Substitutions in a nanobody against a Providencia deaminase domain protein

The target is a nucleic acid/nucleotide deaminase domain-containing protein from Providencia.

Target sequence: MPYGEGLSQSVIDQRILDGNFNAKGTNYATINYTKDGKNYIDVVRNDLGFLHSEEKLIAKYANKPGITINEIFSERHPCNSCNSLVNKYSPKNTYSFNYNSSGRKDLQHRLNNIKKTC

Starting nanobody, numbered sequentially rather than by an antibody scheme: QVQLQESGGGLVQAGGSLRLSCTTSGFIDSSYVMSWFRQAPGEEREFVGAIAVLSSRTDYADSVKGRFTISRDNAKNTFYLQMNSLKTEDTAVYYCAARDVLKHSRREDADYWGQGTQVTVSS

Folding the sequences together gives this model.
Amino acid sequence: MPYGEGLSQSVIDQRILDGNFNAKGTNYATINYTKDGKNYIDVVRNDLGFLHSEEKLIAKYANKPGITINEIFSERHPCNSCNSLVNKYSPKNTYSFNYNSSGRKDLQHRLNNIKKTC
Amino acid sequence: QVQLQESGGGLVQAGGSLRLSCTTSGFIDSSYVMSWFRQAPGEEREFVGAIAVLSSRTDYADSVKGRFTISRDNAKNTFYLQMNSLKTEDTAVYYCAARDVLKHSRREDADYWGQGTQVTVSS
């Protein structure tokens, strides 16, 4: 998905709010879910030193009473194990950049441009 | 309430292998990260590695990367630390720990700790 479209705008908004424009060592993800007939969005980033943002979202929302997961967006394509995880619990999974050094550089380039307009 | 019990410690020669087990006395929710720590006498407790219960994804301290492997047995509520190519500097008490990632973001803030098992690596 193009960065800045759909759920990815929520990640951009959260990075601006956090003041975090450094792609190295950070990845943000967004979930869209339904609870009691209403749609909600939550944005998280990876933990320092271990958990991926996707793991945090799945731990928080999967198998919870009254919650239906609609979509998960991650800035970079999930790693192999996290990709299996999001596919198990979410019907729609999207990303903007590859999970490699090229994808990190592309994300950094976009974040640098976003920072200039703040 | 969860209780953790380590086993499999002992004396092993340098270059050898040892497998530690961490058995849980109750259900470990998918929101948990299971970790191994170690502490040598007079030193601070050191992170060794972790496995996320939800994803089975692992991570390791640089000092053990490529030599140690964490795995789990889904059927028995048991987590393992396989230690290969052991060095004398791996001598320590090894602790299993469980952290609920929804409660704590720091790996040192575990909710449950085992009693520890001694690993001694002789030259």
């Amino acid at each position: 998905m193009p960065y800045g479209e759909g759920l990815s705008q929520s990640v951009i908004d959260q990075r601006i709010l956090d003041g975090n424009f450094n792609a190295k060592g950070t990845n943000y993800a967004t979930i869209n879910y339904t609870k009691d007939g209403k749609n909600y969005i939550d944005v998280v980033r990876n933990d320092l030193g271990f958990l991926h943002s996707e793991e945090k979202l799945i731990a928080k929302y999967a198998n919870k009473p009254g919650i239906t997961i609609n979509e998960i967006f991650s800035e970079r394509h999930p790693c192999n194990s996290c990709n299996s995880l999001v596919n198990k619990y979410s019907p729609k999974n999207t990303y903007s950049f590859n999970y490699n050094s090229s994808g990190r550089k592309d994300l950094q380039h976009r974040l640098n441009n976003i920072k200039k307009t703040c | 309430q969860v209780q953790l019990q380590e086993s499999g410690g002992g004396l092993v020669q340098a270059g050898g292998s040892l497998r530690l087990s961490c058995t849980t006395s109750g259900f470990i929710d998918s929101s948990y990260v299971m970790s191994w720590f170690r502490q040598a006498p007079g030193e601070e407790r050191e992170f060794v590695g972790a496995i996320a219960v939800l994803s089975s994804r692992t991570d390791y301290a640089d000092s053990v990367k490529g030599r140690f492997t964490i795995s789990r047995d889904n059927a028995k509520n048991t987590f393992y630390l396989q230690m290969n190519s052991l060095k004398t500097e791996d001598t320590a008490v090894y602790y299993c720990a469980a952290r609920d990632v929804l409660k704590h973001s720091r790996r040192e803030d575990a909710d449950y700790w085992g009693q520890g098992t001694q690993v001694t690596v002789s030259s």

Every structure and outcome described here comes from computation, and none has been measured.

1. R99V/S105A/R107F, in CDR3, is predicted to be neutral. The starting nanobody has no reliably modelled position on the target. In the mutant, A105 rests against target D47 and F107 against the hydrophobic target pair L48 and F50, while V99 finds no lasting partner. These contacts bring no net advantage, and the starting design remains the parent sequence.

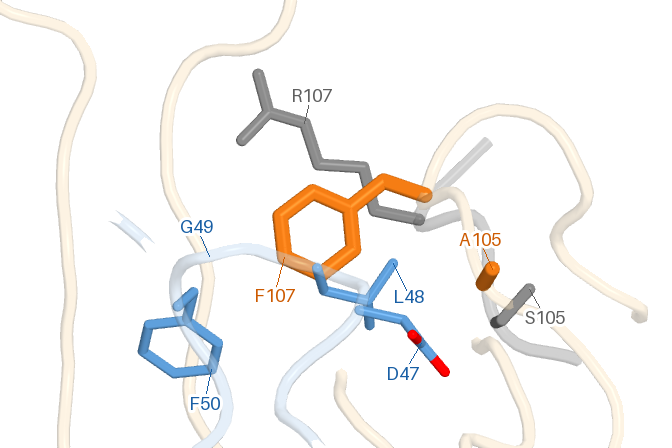
R107F and S105A near target D47, L48, G49 and F50, with old side chains gray, new ones orange and target residues blue. Here and below, any dashes link polar atoms that lie close in one sampled model; the discussion ignores those that don't recur across predictions.

2. A52R/S105I underperforms in silico. It puts a long cation in CDR2 and a branched hydrophobe in CDR3. Neither the mutant nor the parent sequence docks convincingly, so contacts cannot explain the loss.

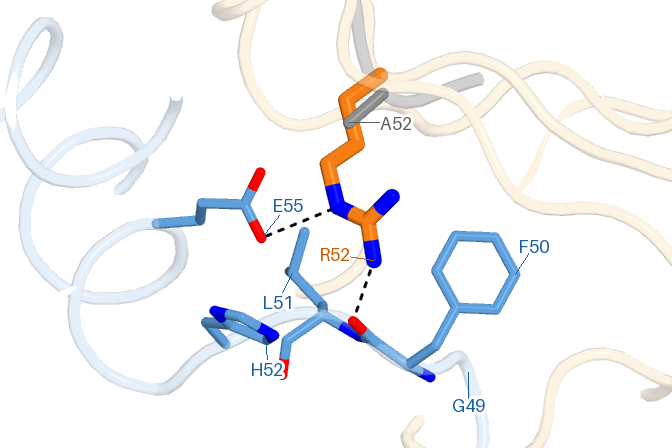
A52R beside target G49, F50, L51, H52 and E55.

3. S55T/L102F/H104N is a predicted gain and becomes the parent sequence. A defined interface appears, with F102 lying against target V44, K56, L57 and K60. T55 only grazes target E55 and L85, as N104 does target D47. An aromatic ring suits a patch of aliphatic side chains and lysine stems, although the three substitutions cannot be credited separately.

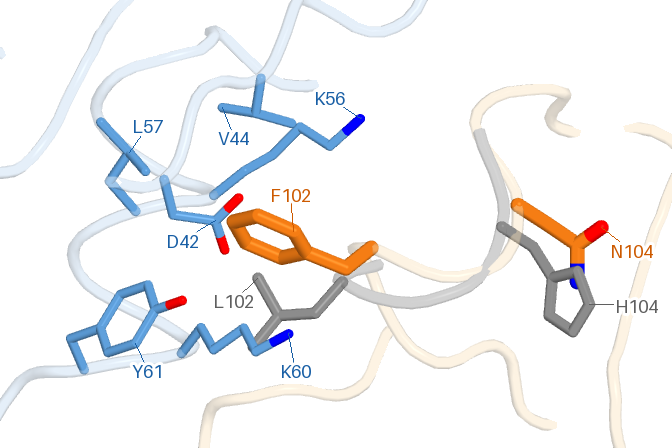
L102F and H104N with target V44, K56, L57 and K60, the old binder overlaid on the new pose.

4. A52L/S56G is predicted to boost binding greatly and is carried forward. Where A52 only brushed target F50 and L51, the longer leucine packs against target L51 and E55, plausibly filling space that a methyl group leaves open. Binder position 56 has no stable contact before or after. In CDR3, R106 now meets target L48, and R107 forms a main-chain hydrogen bond with that residue while resting on target G49.

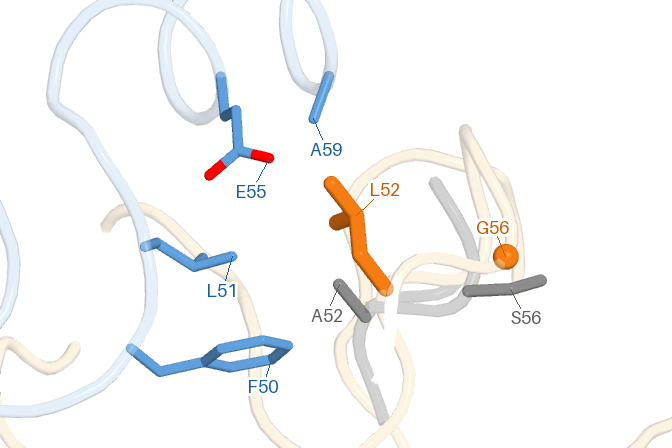
A52L and S56G near target F50, L51, E55 and A59.

5. R99V/F102L/S105A is computed to be strongly unfavorable. Valine removes the salt bridge from R99 to target D47. Of the target residues that F102 covered, V44, L57 and K60, leucine keeps only K60. The main-chain hydrogen bonds from binder positions 105 and 107 to target L48 also disappear, as does the packing of R106. The damage is spread across CDR3, with no single cause isolated.

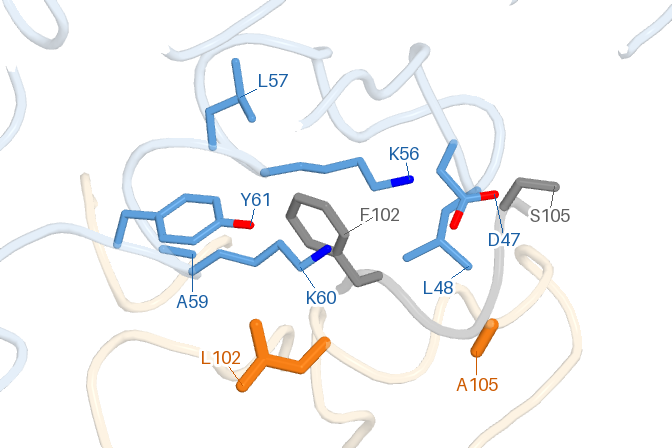
F102L and S105A with target D47, L48, K56, L57 and K60.

6. S105P is predicted to be deleterious. The backbone of S105 was hydrogen-bonded to that of target L48, whereas proline merely skims target D47. Binder R107 also loses its hold on target L48 and G49. Proline lacks an amide hydrogen and restricts the backbone, either of which could upset this pairing of loops.

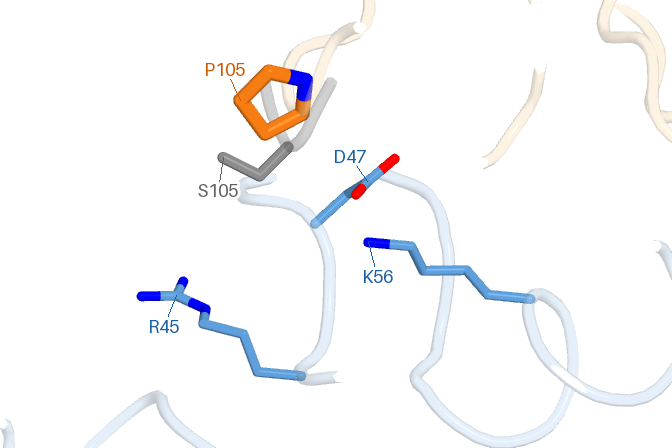
S105P beside target R45, D47 and K56.

7. L52N/F102Q/S105Y brings a large predicted loss, and the nanobody can no longer be placed with confidence. Polar amides replace the leucine that lay on target L51 and the ring that lay on target V44 and L57. Loss of hydrophobic packing is a likely cause, though the bulky tyrosine may also disturb CDR3 near target L48.

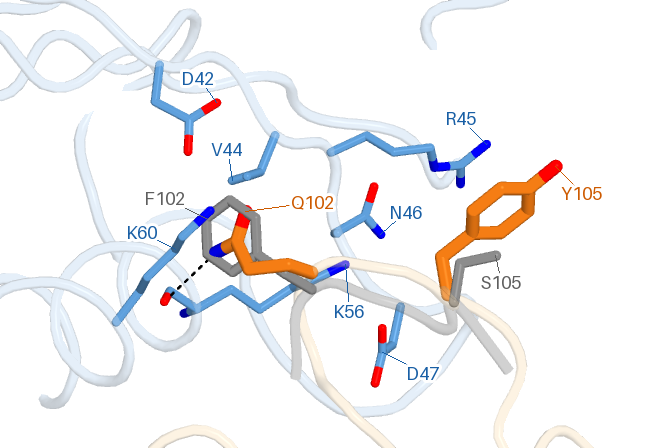
F102Q and S105Y with target D42, V44, D47, K56 and K60.

8. R99L/S105A is predicted to diminish binding sharply. In the parent sequence, R99 pairs with target D47 and S105 bonds to the backbone of target L48, but the mutant has no dependable pose. Leucine cannot form a salt bridge and alanine lacks the serine hydroxyl, so either change, or both, may unsettle the loop.

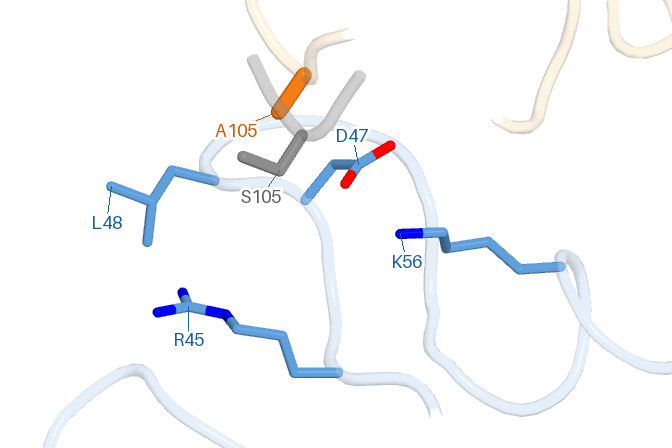
S105A near target R45, D47, L48 and K56.

9. R107S outperforms in silico and becomes the parent sequence. Serine gives up the arginine's contacts with target L48 and G49 and makes no steady ones of its own. The packing of R106 and the salt bridge from R99 to target D47 go too. In exchange, binder S31 forms a main-chain hydrogen bond with target A59, and both S31 and D100 pack against target K60. The benefit seems indirect, perhaps from closer seating on the target helix.

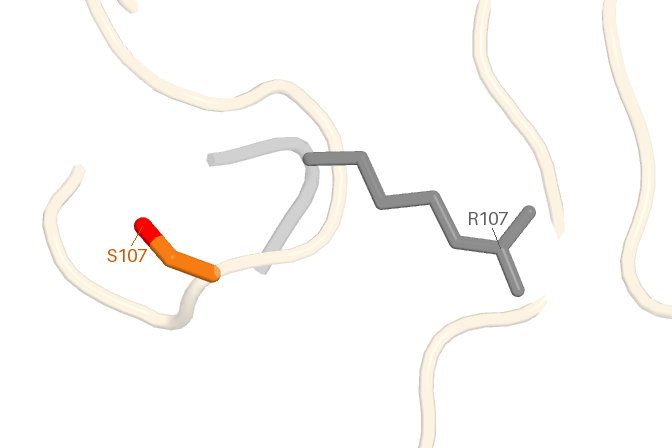
R107S, with the old binder overlaid on the new pose and no target residue near enough to draw.

10. D100Y is computed to be highly unfavorable. D100 both packed against target K60 and formed a salt bridge with it, while tyrosine holds no persistent contact. In CDR1, S30 loses its hydrogen bond to target K64, and S31 leaves target A59 and K60. New contacts, including the restored pairing of R99 with target D47, do not compensate. This single substitution suggests that a carboxylate facing target K60 matters.

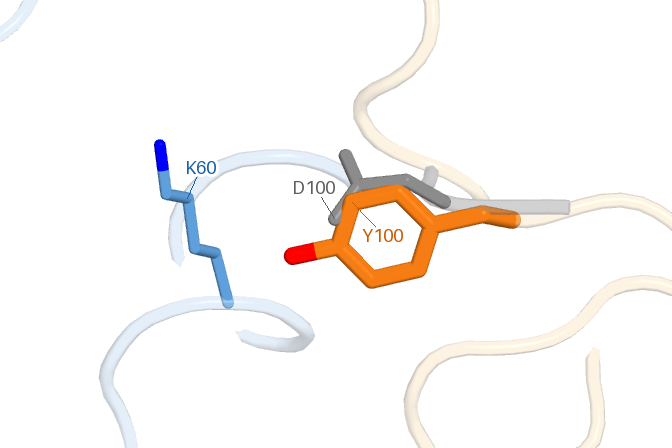
D100Y beside target K60.

11. I51Y is neutral in silico and is not kept. Neither isoleucine nor tyrosine engages the target steadily. The contacts of S31 with target A59 and K60 are lost, along with the packing of D100 on that lysine, which suggests that these particular contacts can be spared.

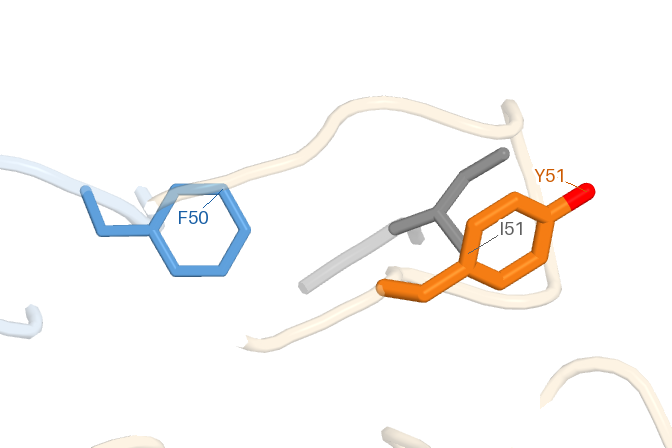
I51Y near target F50.

12. D29S/L52T is predicted to be severely deleterious and leaves no well-defined complex. Serine removes the charge with which D29 paired with target K64. Threonine is shorter and more polar than the leucine that rested on target L51 and E55. Either loss could account for the result.

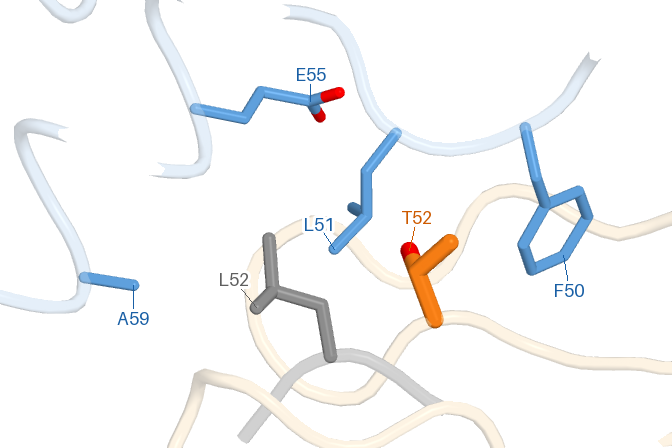
L52T with target F50, L51, E55 and A59.

13. The reversion L52A gives a large predicted loss. Alanine touches target F50 in place of L51 and E55, and the nanobody shifts. Binder L54 and T55 gain contacts with target E55, while S30 and S31 lose theirs with target K64, A59 and K60. This mutant isolates the value of L52, whose bulk appears to set how the nanobody sits on the helix.

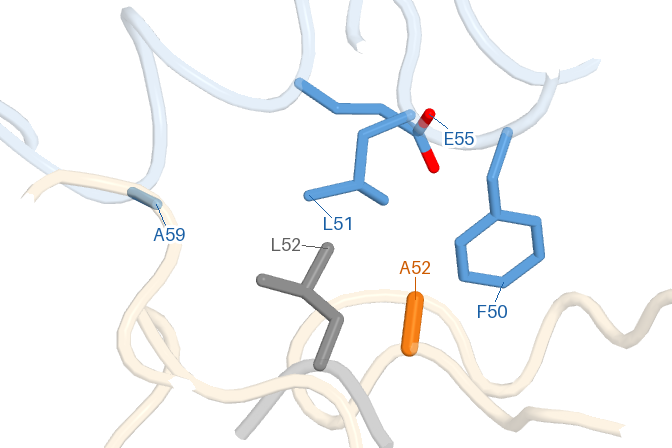
L52A beside target F50, L51, E55 and A59.

14. A50I/D59K is predicted to diminish binding. I50 packs against target F50, which alanine scarcely reached. K59 keeps the aspartate's contact with that ring and adds a hydrogen bond to the backbone of target G49, and R99 regains target D47. However, S30 and S31 lose their partners. A closer grip on the target loop may come at the expense of the fit at the end of the helix.

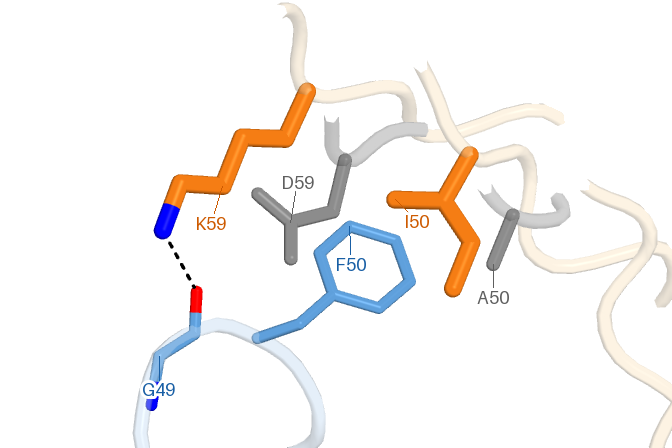
D59K and A50I near target G49 and F50.

15. S31E/V101Y underperforms by a wide margin in silico, with no credible docking. S31 sat against target A59 and K60, and V101 nestled among target L51, K56, A59 and K60. Both replacements are larger, so crowding is a reasonable inference, though their effects are not separated.

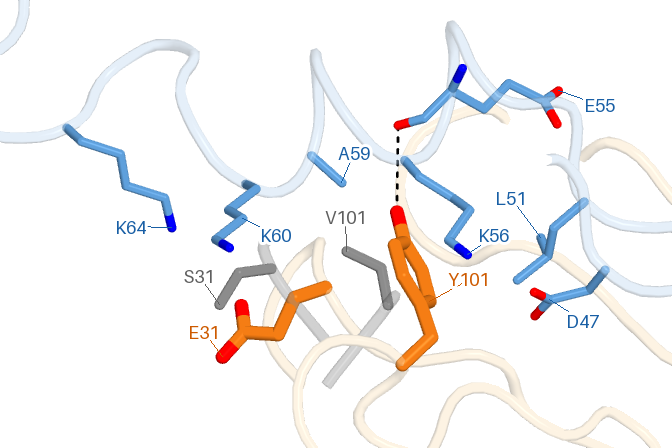
V101Y and S31E with target L51, K56, A59, K60 and K64.

16. For S30A/I51M/R57N the predicted loss is large, and the pose becomes uncertain. Alanine lacks the hydroxyl of S30, which was hydrogen-bonded to target K64. Asparagine has neither the reach nor the charge of R57, which lay on target F50, bonded to its backbone and formed a salt bridge with target E55. I51 had no steady contact, making the other two substitutions likelier causes.

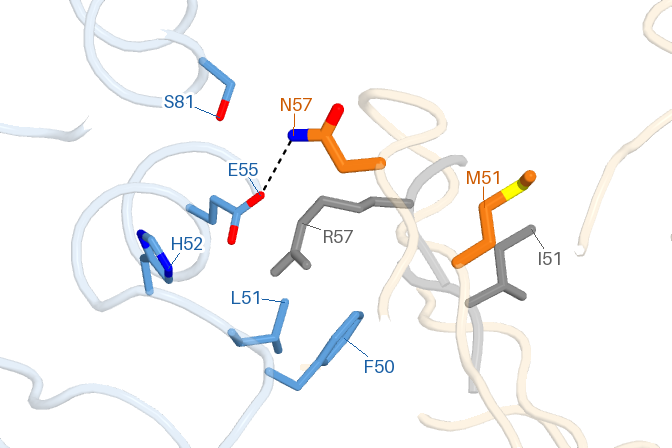
R57N and I51M near target F50, L51, H52, E55 and S81.

The best design is mutant 9, which carries A52L/S55T/S56G/L102F/H104N/R107S. It far outperforms the starting nanobody in silico, and its interface is modelled with confidence.

Final sequence: QVQLQESGGGLVQAGGSLRLSCTTSGFIDSSYVMSWFRQAPGEEREFVGAILVLTGRTDYADSVKGRFTISRDNAKNTFYLQMNSLKTEDTAVYYCAARDVFKNSRSEDADYWGQGTQVTVSS

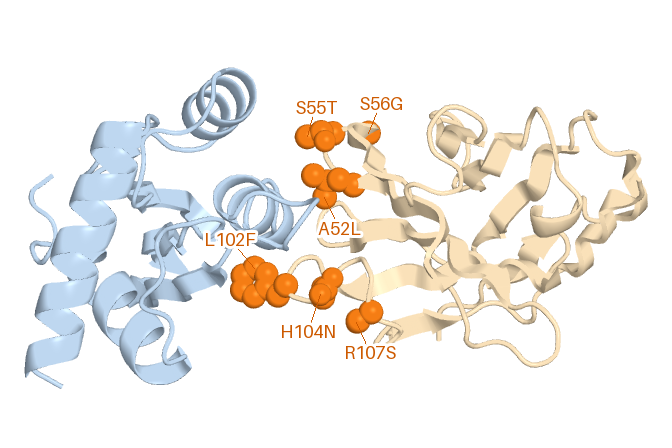
The final complex, with the target pale blue, the binder pale orange and side chains that differ from the start as orange spheres.

The predictions favor a binder that covers the target helix from E55 to Y61 and its neighbors with well-fitted hydrophobic side chains. Leucine at binder position 52, against target L51 and E55, has the most direct support. Alongside it, compact V101 sits among target L51, K56, A59 and K60, aromatic F102 spans the helix and target strand residues D42 and V44, and L54 covers target I58, A59 and L85.

Around this core, the models favor complementary charges: binder D100 against target K60 and, on evidence from combined substitutions only, D29 against target K64 and R57 against target E55. Small serines at binder positions 30, 31 and 105 supply hydrogen bonds to target K64, A59 and D47, respectively, and serine is preferred to arginine at position 107.

The predictions argue against shrinking L52, replacing D100 with tyrosine or placing proline at binder position 105. Less directly, they disfavor losing the F102 ring or enlarging S31 and V101. Extra contacts around target F50 are no assurance of a predicted gain, particularly when contacts along the helix are surrendered.